Interviewer: How does a helical binder grip a surface where greasy prolines, valines and leucines lie among charged and polar groups? That is the problem at this site on the antibiotic biosynthesis monooxygenase from Protofrankia.

The target sequence: MTIRVMLYTEAPKGGEKEFEEAYRQVAVQMRGVDGHIADELLREPGSNRYLLLAEWEDERRFTAWVSDPAHTARTGPLVPYLERTFQRAVYEVAVRPADQRG

The starting minibinder, 92 residues long: PEDLTEEEREEAIDKWFESAEEFMEEFRREFFRRHHHHGHHVRRMFRKKAAAYLRYHRRNFLEAQGIELFSEELKEKFERRFKRLEEKYVEN

A model of the two together, with the target as the first chain:
Amino acid sequence: MTIRVMLYTEAPKGGEKEFEEAYRQVAVQMRGVDGHIADELLREPGSNRYLLLAEWEDERRFTAWVSDPAHTARTGPLVPYLERTFQRAVYEVAVRPADQRG
Amino acid sequence: PEDLTEEEREEAIDKWFESAEEFMEEFRREFFRRHHHHGHHVRRMFRKKAAAYLRYHRRNFLEAQGIELFSEELKEKFERRFKRLEEKYVEN
Repeated sequence: MTIRVMLYTEAPKGGEKEFEEAYRQVAVQMRGVDGHIADELLREPGSNRYLLLAEWEDERRFTAWVSDPAHTARTGPLVPYLERTFQRAVYEVAVRPADQRG
Repeated sequence: PEDLTEEEREEAIDKWFESAEEFMEEFRREFFRRHHHHGHHVRRMFRKKAAAYLRYHRRNFLEAQGIELFSEELKEKFERRFKRLEEKYVEN
């Protein structure tokens, strides 16, 4: 069952562009990771707070990937920021309504 | 993780430390290759990044394994080995 992984984090004050660039590099390196479907970076308007939103095919493959130190060959630029994560959540998709305009 | 025997949990810990040390050695090698001079400020910067990486990896592993499922003996083993890993990369 597909899941959504949500990492709530902060960029260092004044380092927002560096954080976003690190995210872009990691997004490219996530191509081909077993079970990874998609991700995007959302920013709270006017702040240094972000949501990293990822889609995985299942929780087991996400958990195996995230718990293995070797994954930082792909995510290394983000690790200093991910260590600052102040909330993490994982959800299963319970309902996916028909495509909605909006 | 609820299904693991004590031996399987210990094996998971052993494999984790092997992978973590392997990563830290490659990170150290690459970090210093990229810096032209290895003065005190560069070494301090390395130690800060090493600490962040080790905390990140520790958190991920323990959350995935479910630390509440570890015997006290395994918790103590993990903490002793993790302290030695920190001494190697963060405190020197």

Designer: It has to bury the nonpolar atoms without leaving polar ones unpartnered. Every structure and binding outcome here is computed rather than measured.

Interviewer: The first design is N60F. On binder helix 2, N60 rests against target V66 and hydrogen-bonds to its backbone. What happens?

Designer: Predicted affinity falls, and no reliable pose emerges. Phenylalanine cannot make that hydrogen bond, and in this setting its ring apparently doesn't compensate.

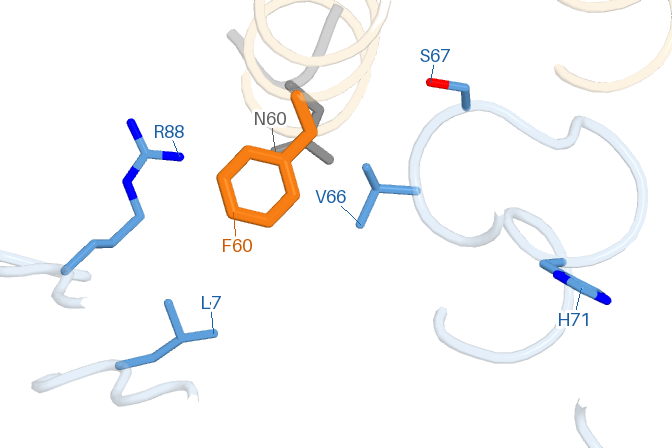
N60F near target V66 and H71, with the old side chain gray, the new one orange and target residues blue. Each close-up shows one of several predicted models, with close polar atoms joined by dashes; the text follows the consensus of the predictions, so the two can differ.

Interviewer: And N60S, a small polar residue at the same spot?

Designer: The calculation disfavors it, leaving the binder's placement uncertain. Serine may be too short to reach the target backbone.

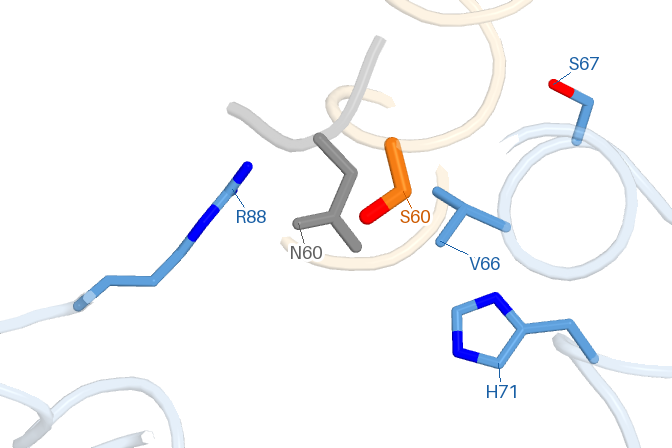
N60S beside target V66 and S67.

Interviewer: On binder helix 1, F23 leans on target T72. What about F23R?

Designer: Predicted affinity falls sharply, with no dependable pose. A flexible, charged chain is probably a poor substitute for the ring's flat packing surface.

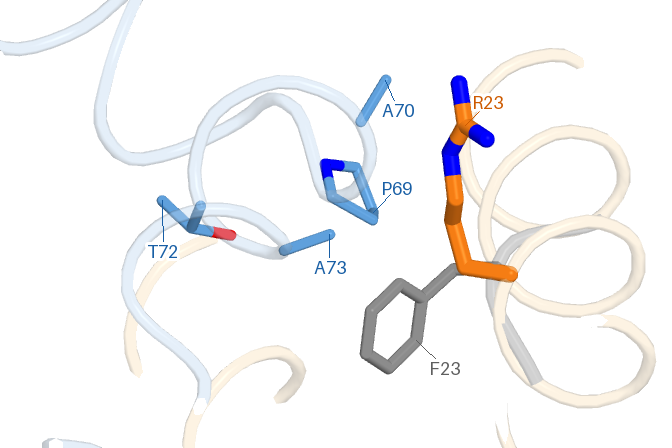
F23R with target P69, T72 and A73.

Interviewer: F23L+R59E replaces that ring along with binder R59, a helix 2 residue with no steady target contact.

Designer: The pair is disfavored by the calculation, and the docking is unresolved. Leucine may cover less surface, or glutamate may repel target E83, but I can't separate the effects.

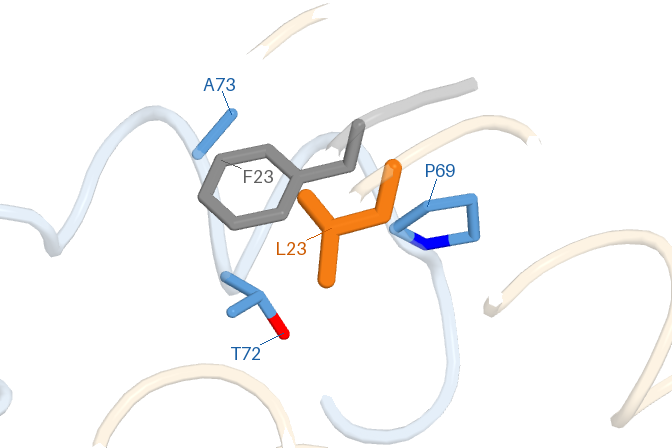
F23L near target T72 and A73.

Interviewer: Binder S19, on helix 1, hydrogen-bonds to target D68 and touches P69. How does S19D fare?

Designer: Predicted affinity drops. There is no trustworthy pose, but a carboxylate beside target D68 would plausibly be repelled.

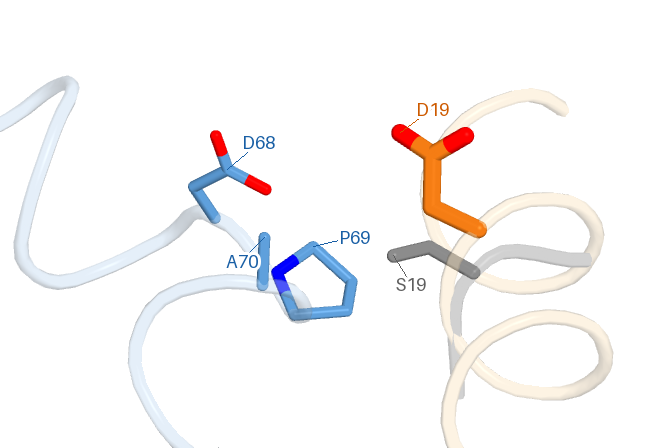
S19D beside target D68 and P69.

Interviewer: What does R59N do alone, given that the arginine has no steady partner?

Designer: It lowers predicted affinity and leaves the pose uncertain. The starting contacts don't explain why.

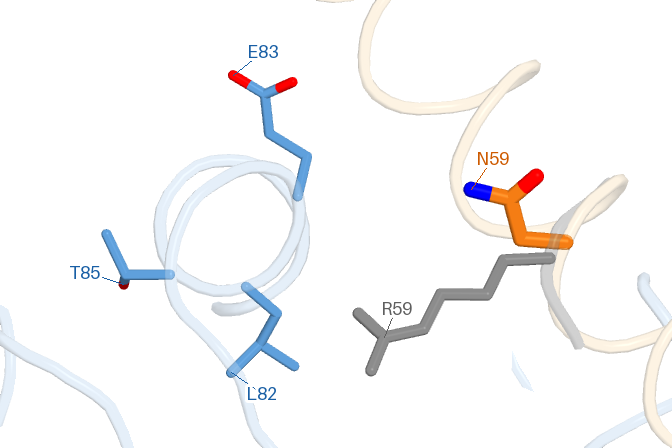
R59N with target L82, E83 and T85.

Interviewer: S19E puts a longer acid in place of the serine facing target D68.

Designer: The calculation disfavors it too, again without a clear pose. Extra reach presumably doesn't relieve the clash of like charges.

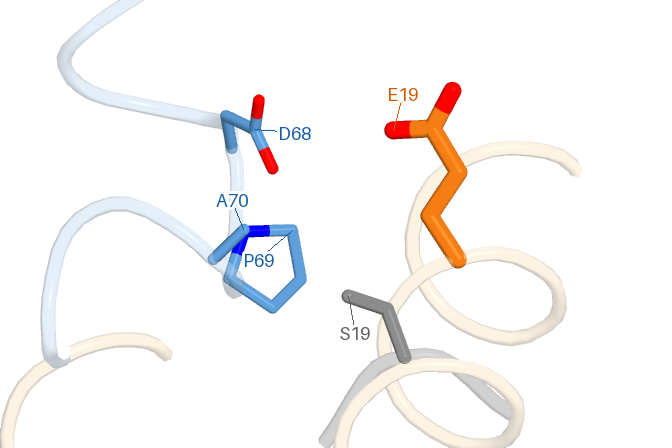
S19E near target D68, P69 and A70.

Interviewer: Binder R55, on helix 2, forms a salt bridge with target E83. What about R55N?

Designer: Predicted affinity is about level, so the starting design remains the current lead. Asparagine only grazes E83. Binder Y53 gains packing against target G76, while binder A20 and Y56 lose touch with target P69 and H71, respectively. This salt bridge appears dispensable.

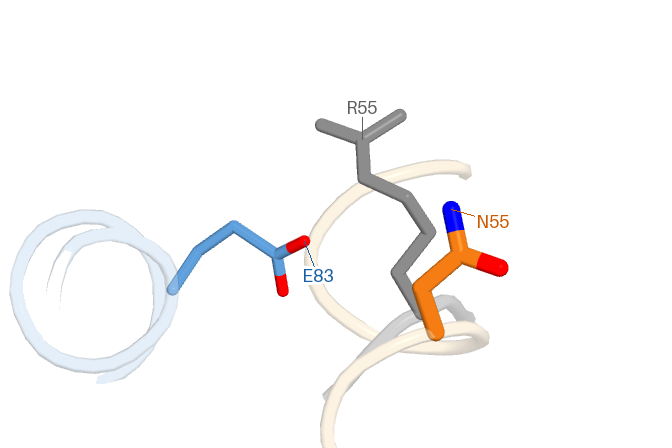
R55N opposite target E83.

Interviewer: Y56V+A64N alters helix 2. Binder Y56 hydrogen-bonds to target H71 and nestles against H71, T72 and V79, while binder A64 just brushes target T63 and S67.

Designer: There is a large fall in predicted affinity, and the binder can't be placed reliably. I suspect the loss of the well-surrounded ring, though either mutation could contribute.

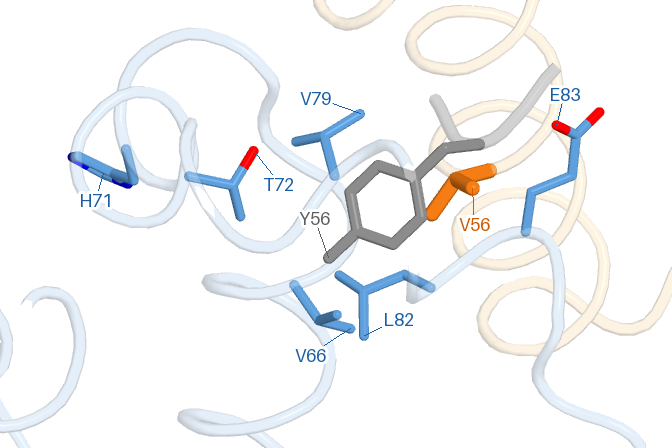
Y56V among target H71, T72 and V79.

Interviewer: And S19I+N60W, replacing the residues that hydrogen-bond to target D68 and V66?

Designer: It is disfavored by the calculation, with no settled pose. Isoleucine offers D68 no polar partner, and tryptophan may be too bulky, but neither is tested alone.

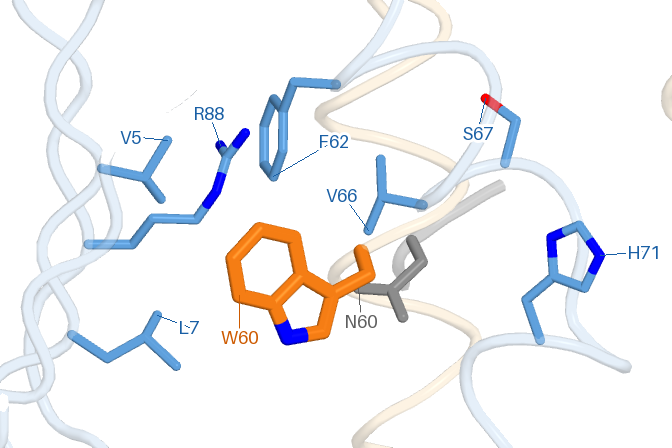
N60W near target L7, V66 and H71.

Interviewer: S19R swaps the serine beside target D68 and P69 for a positive residue.

Designer: Predicted affinity rises, and this becomes the current lead. Binder R19 forms a salt bridge with D68 and keeps the P69 contact. Since both acids are disfavored here, complementary charge is the likely reason.

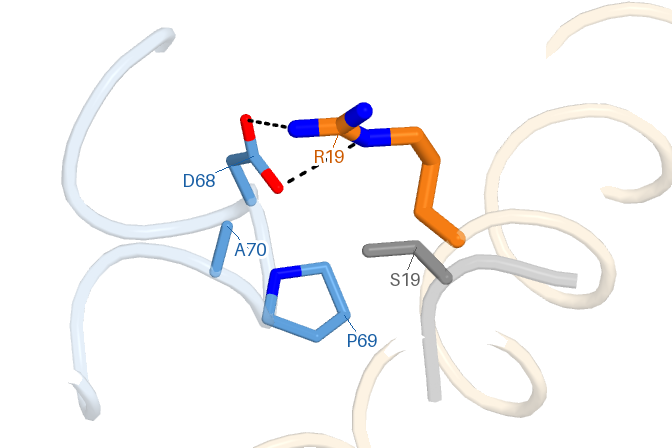
S19R with target D68 and P69.

Interviewer: With R19 carried forward, what about E63I? Binder E63, on helix 2, has a salt bridge to target R88.

Designer: The calculation strongly disfavors it. Isoleucine lies against R88 but can't balance its charge. Binder R59 leaves target F86 and hydrogen-bonds to the backbone of L82 and T85, which apparently doesn't make up for the charge pair in this arrangement.

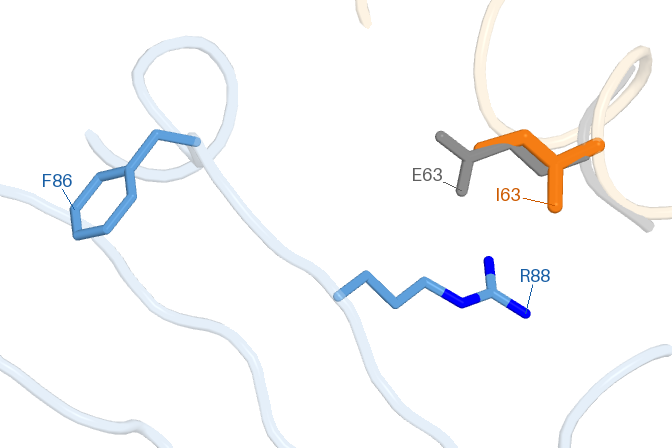
E63I beside target F86 and R88.

Interviewer: In the current lead, binder Y56 hydrogen-bonds to target H71 and also touches T72, V79 and L82. How does Y56Q do?

Designer: Predicted affinity falls steeply, and no convincing complex appears. Glutamine can still hydrogen-bond, so the missing aromatic bulk is the probable cause, consistent with the valine design.

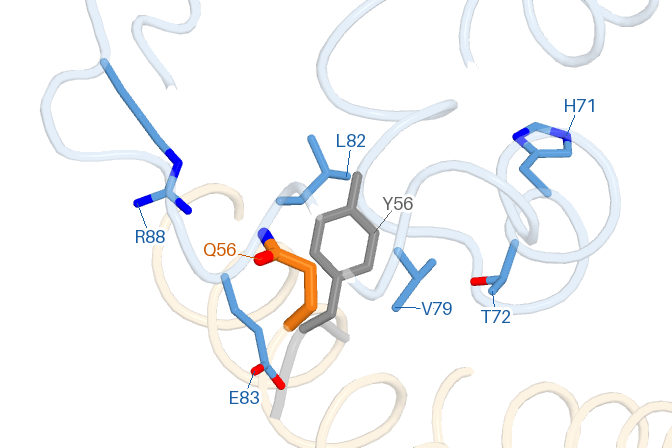
Y56Q among target H71, T72, V79 and L82.

Interviewer: Binder A52, on helix 2, touches target E83. What comes of A52M?

Designer: It is favored by the calculation and joins S19R in the current lead. Methionine keeps the E83 contact and reaches target V79 and P80, although binder R59 loses its packing against target F86. The longer chain likely covers nonpolar surface that alanine leaves bare.

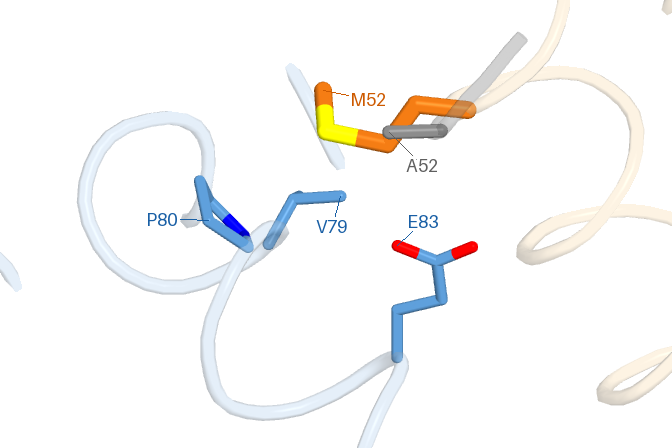
A52M with target V79, P80 and E83.

Interviewer: Now F23Y+R59K. Binder F23 currently touches target P69 and T72, and binder R59 hydrogen-bonds to the backbone of target E83 and T85.

Designer: Predicted affinity falls a long way. Tyrosine keeps only P69, and lysine finds no steady partner. Binder H57 gains packing against target T72, but binder Y56 loses target E83 and binder N60 loses its backbone hydrogen bond. The added hydroxyl or the missing guanidinium might shift the fit, conservative as both swaps look.

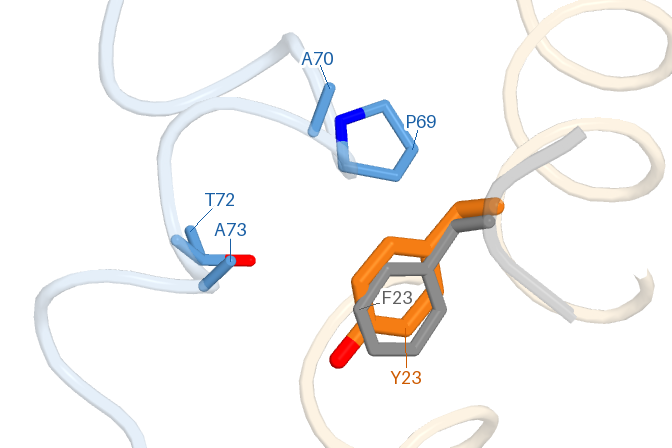
F23Y near target P69 and T72.

Interviewer: What about H57M+N60F, both on helix 2? Binder H57 touches target P69 and hydrogen-bonds to its backbone and to T72. Binder N60 still bonds to the backbone of target V66.

Designer: Predicted affinity rises, and both enter the current lead. Methionine lies against target P69 and T72, while phenylalanine reaches target L7 and L82. Binder Y56 gains hydrogen bonds to target H71 and T75, and binder F61 meets target S67. The binder gives up W16's bond to the S67 backbone, F23's contact with P69 and E63's salt bridge with R88.

Nonpolar packing seems to replace polar anchoring. N60F alone is disfavored in the starting design, so its effect may depend on M57 or the earlier mutations, or H57M may supply the gain. Nothing here isolates that.

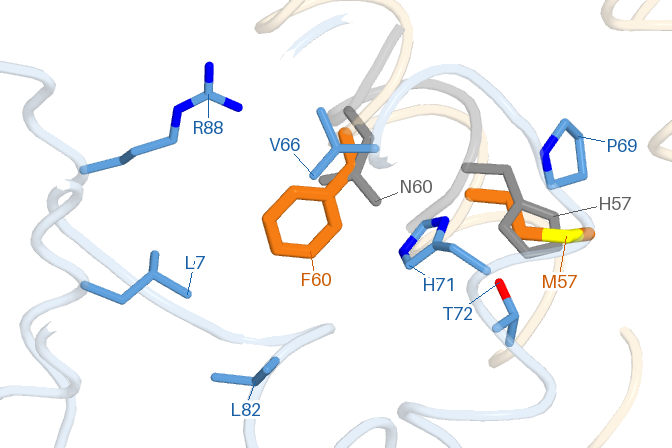
H57M+N60F with target L7, P69, T72 and L82.

Interviewer: Binder A20, on helix 1, sits against target P69. And A20E?

Designer: It is heavily disfavored by the calculation, with no credible pose. Glutamate probably crowds the proline and brings negative charge near target D68.

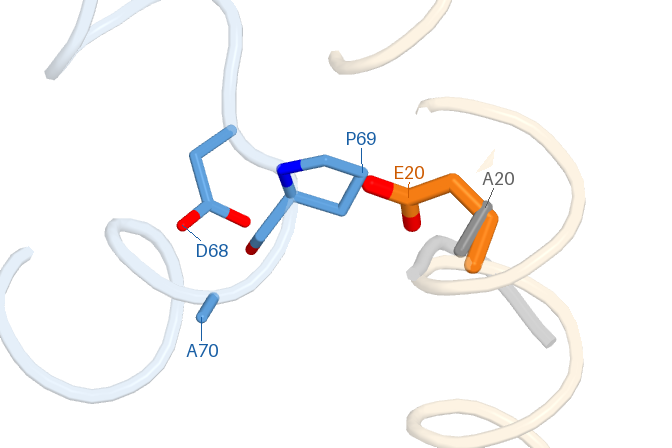
A20E laid onto the earlier design's pose, beside target D68 and P69.

Interviewer: E63K+A64Y changes binder E63, now only skimming target R88, and binder A64, lightly touching target T63, V66, S67 and R88.

Designer: Predicted affinity falls sharply. Lysine has no stable contact, while tyrosine presses against target F62 and V66. Binder W16 and R19 gain contacts with target S67 and D68, but binder Y56 loses target T72 and E83, and binder F60 loses target L7. Binder R59 also ends up near the like charge of target R88. Repulsion, added bulk or both may disturb the central packing.

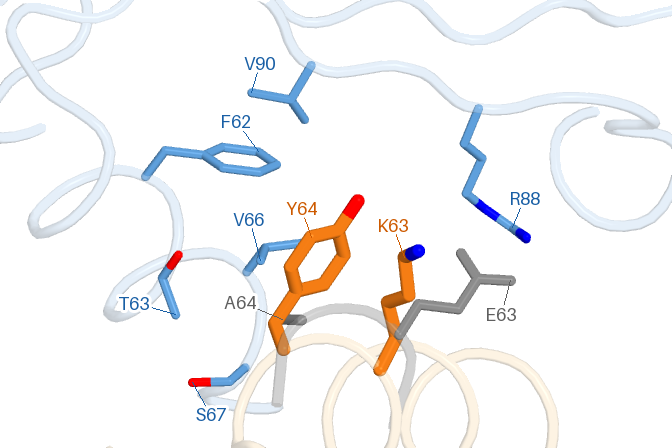
E63K+A64Y with target F62, V66 and R88.

Interviewer: Which design comes out best overall?

Designer: S19R+A52M+H57M+N60F, with a confidently modelled interface and predicted affinity far above the start.

Its sequence: PEDLTEEEREEAIDKWFERAEEFMEEFRREFFRRHHHHGHHVRRMFRKKAAMYLRYMRRFFLEAQGIELFSEELKEKFERRFKRLEEKYVEN

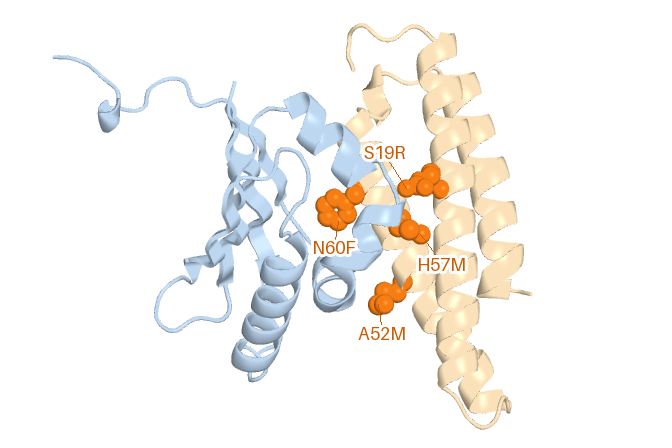
The whole final complex, target pale blue and binder pale orange, with side chains that differ from the start as orange spheres.

Interviewer: So what does this target want from a binder?

Designer: On binder helix 1, the predictions favor arginine at 19 opposite target D68, a small residue at 20 against P69, and phenylalanine at 23 over T72 and A73. On helix 2, they favor tyrosine at 56 among target H71, T72, V79 and L82, with methionine at 52 reaching V79 and P80. Methionine at 57 and phenylalanine at 60 are supported as a pair, extending nonpolar contact from target P69 to L7.

They also favor keeping binder R59 and E63, although the E63 salt bridge is absent from the best design, while position 55 tolerates asparagine. They argue against acids at 19 or 20, arginine at 23, removing the ring at 56, and combining a positive charge at 63 with bulk at 64.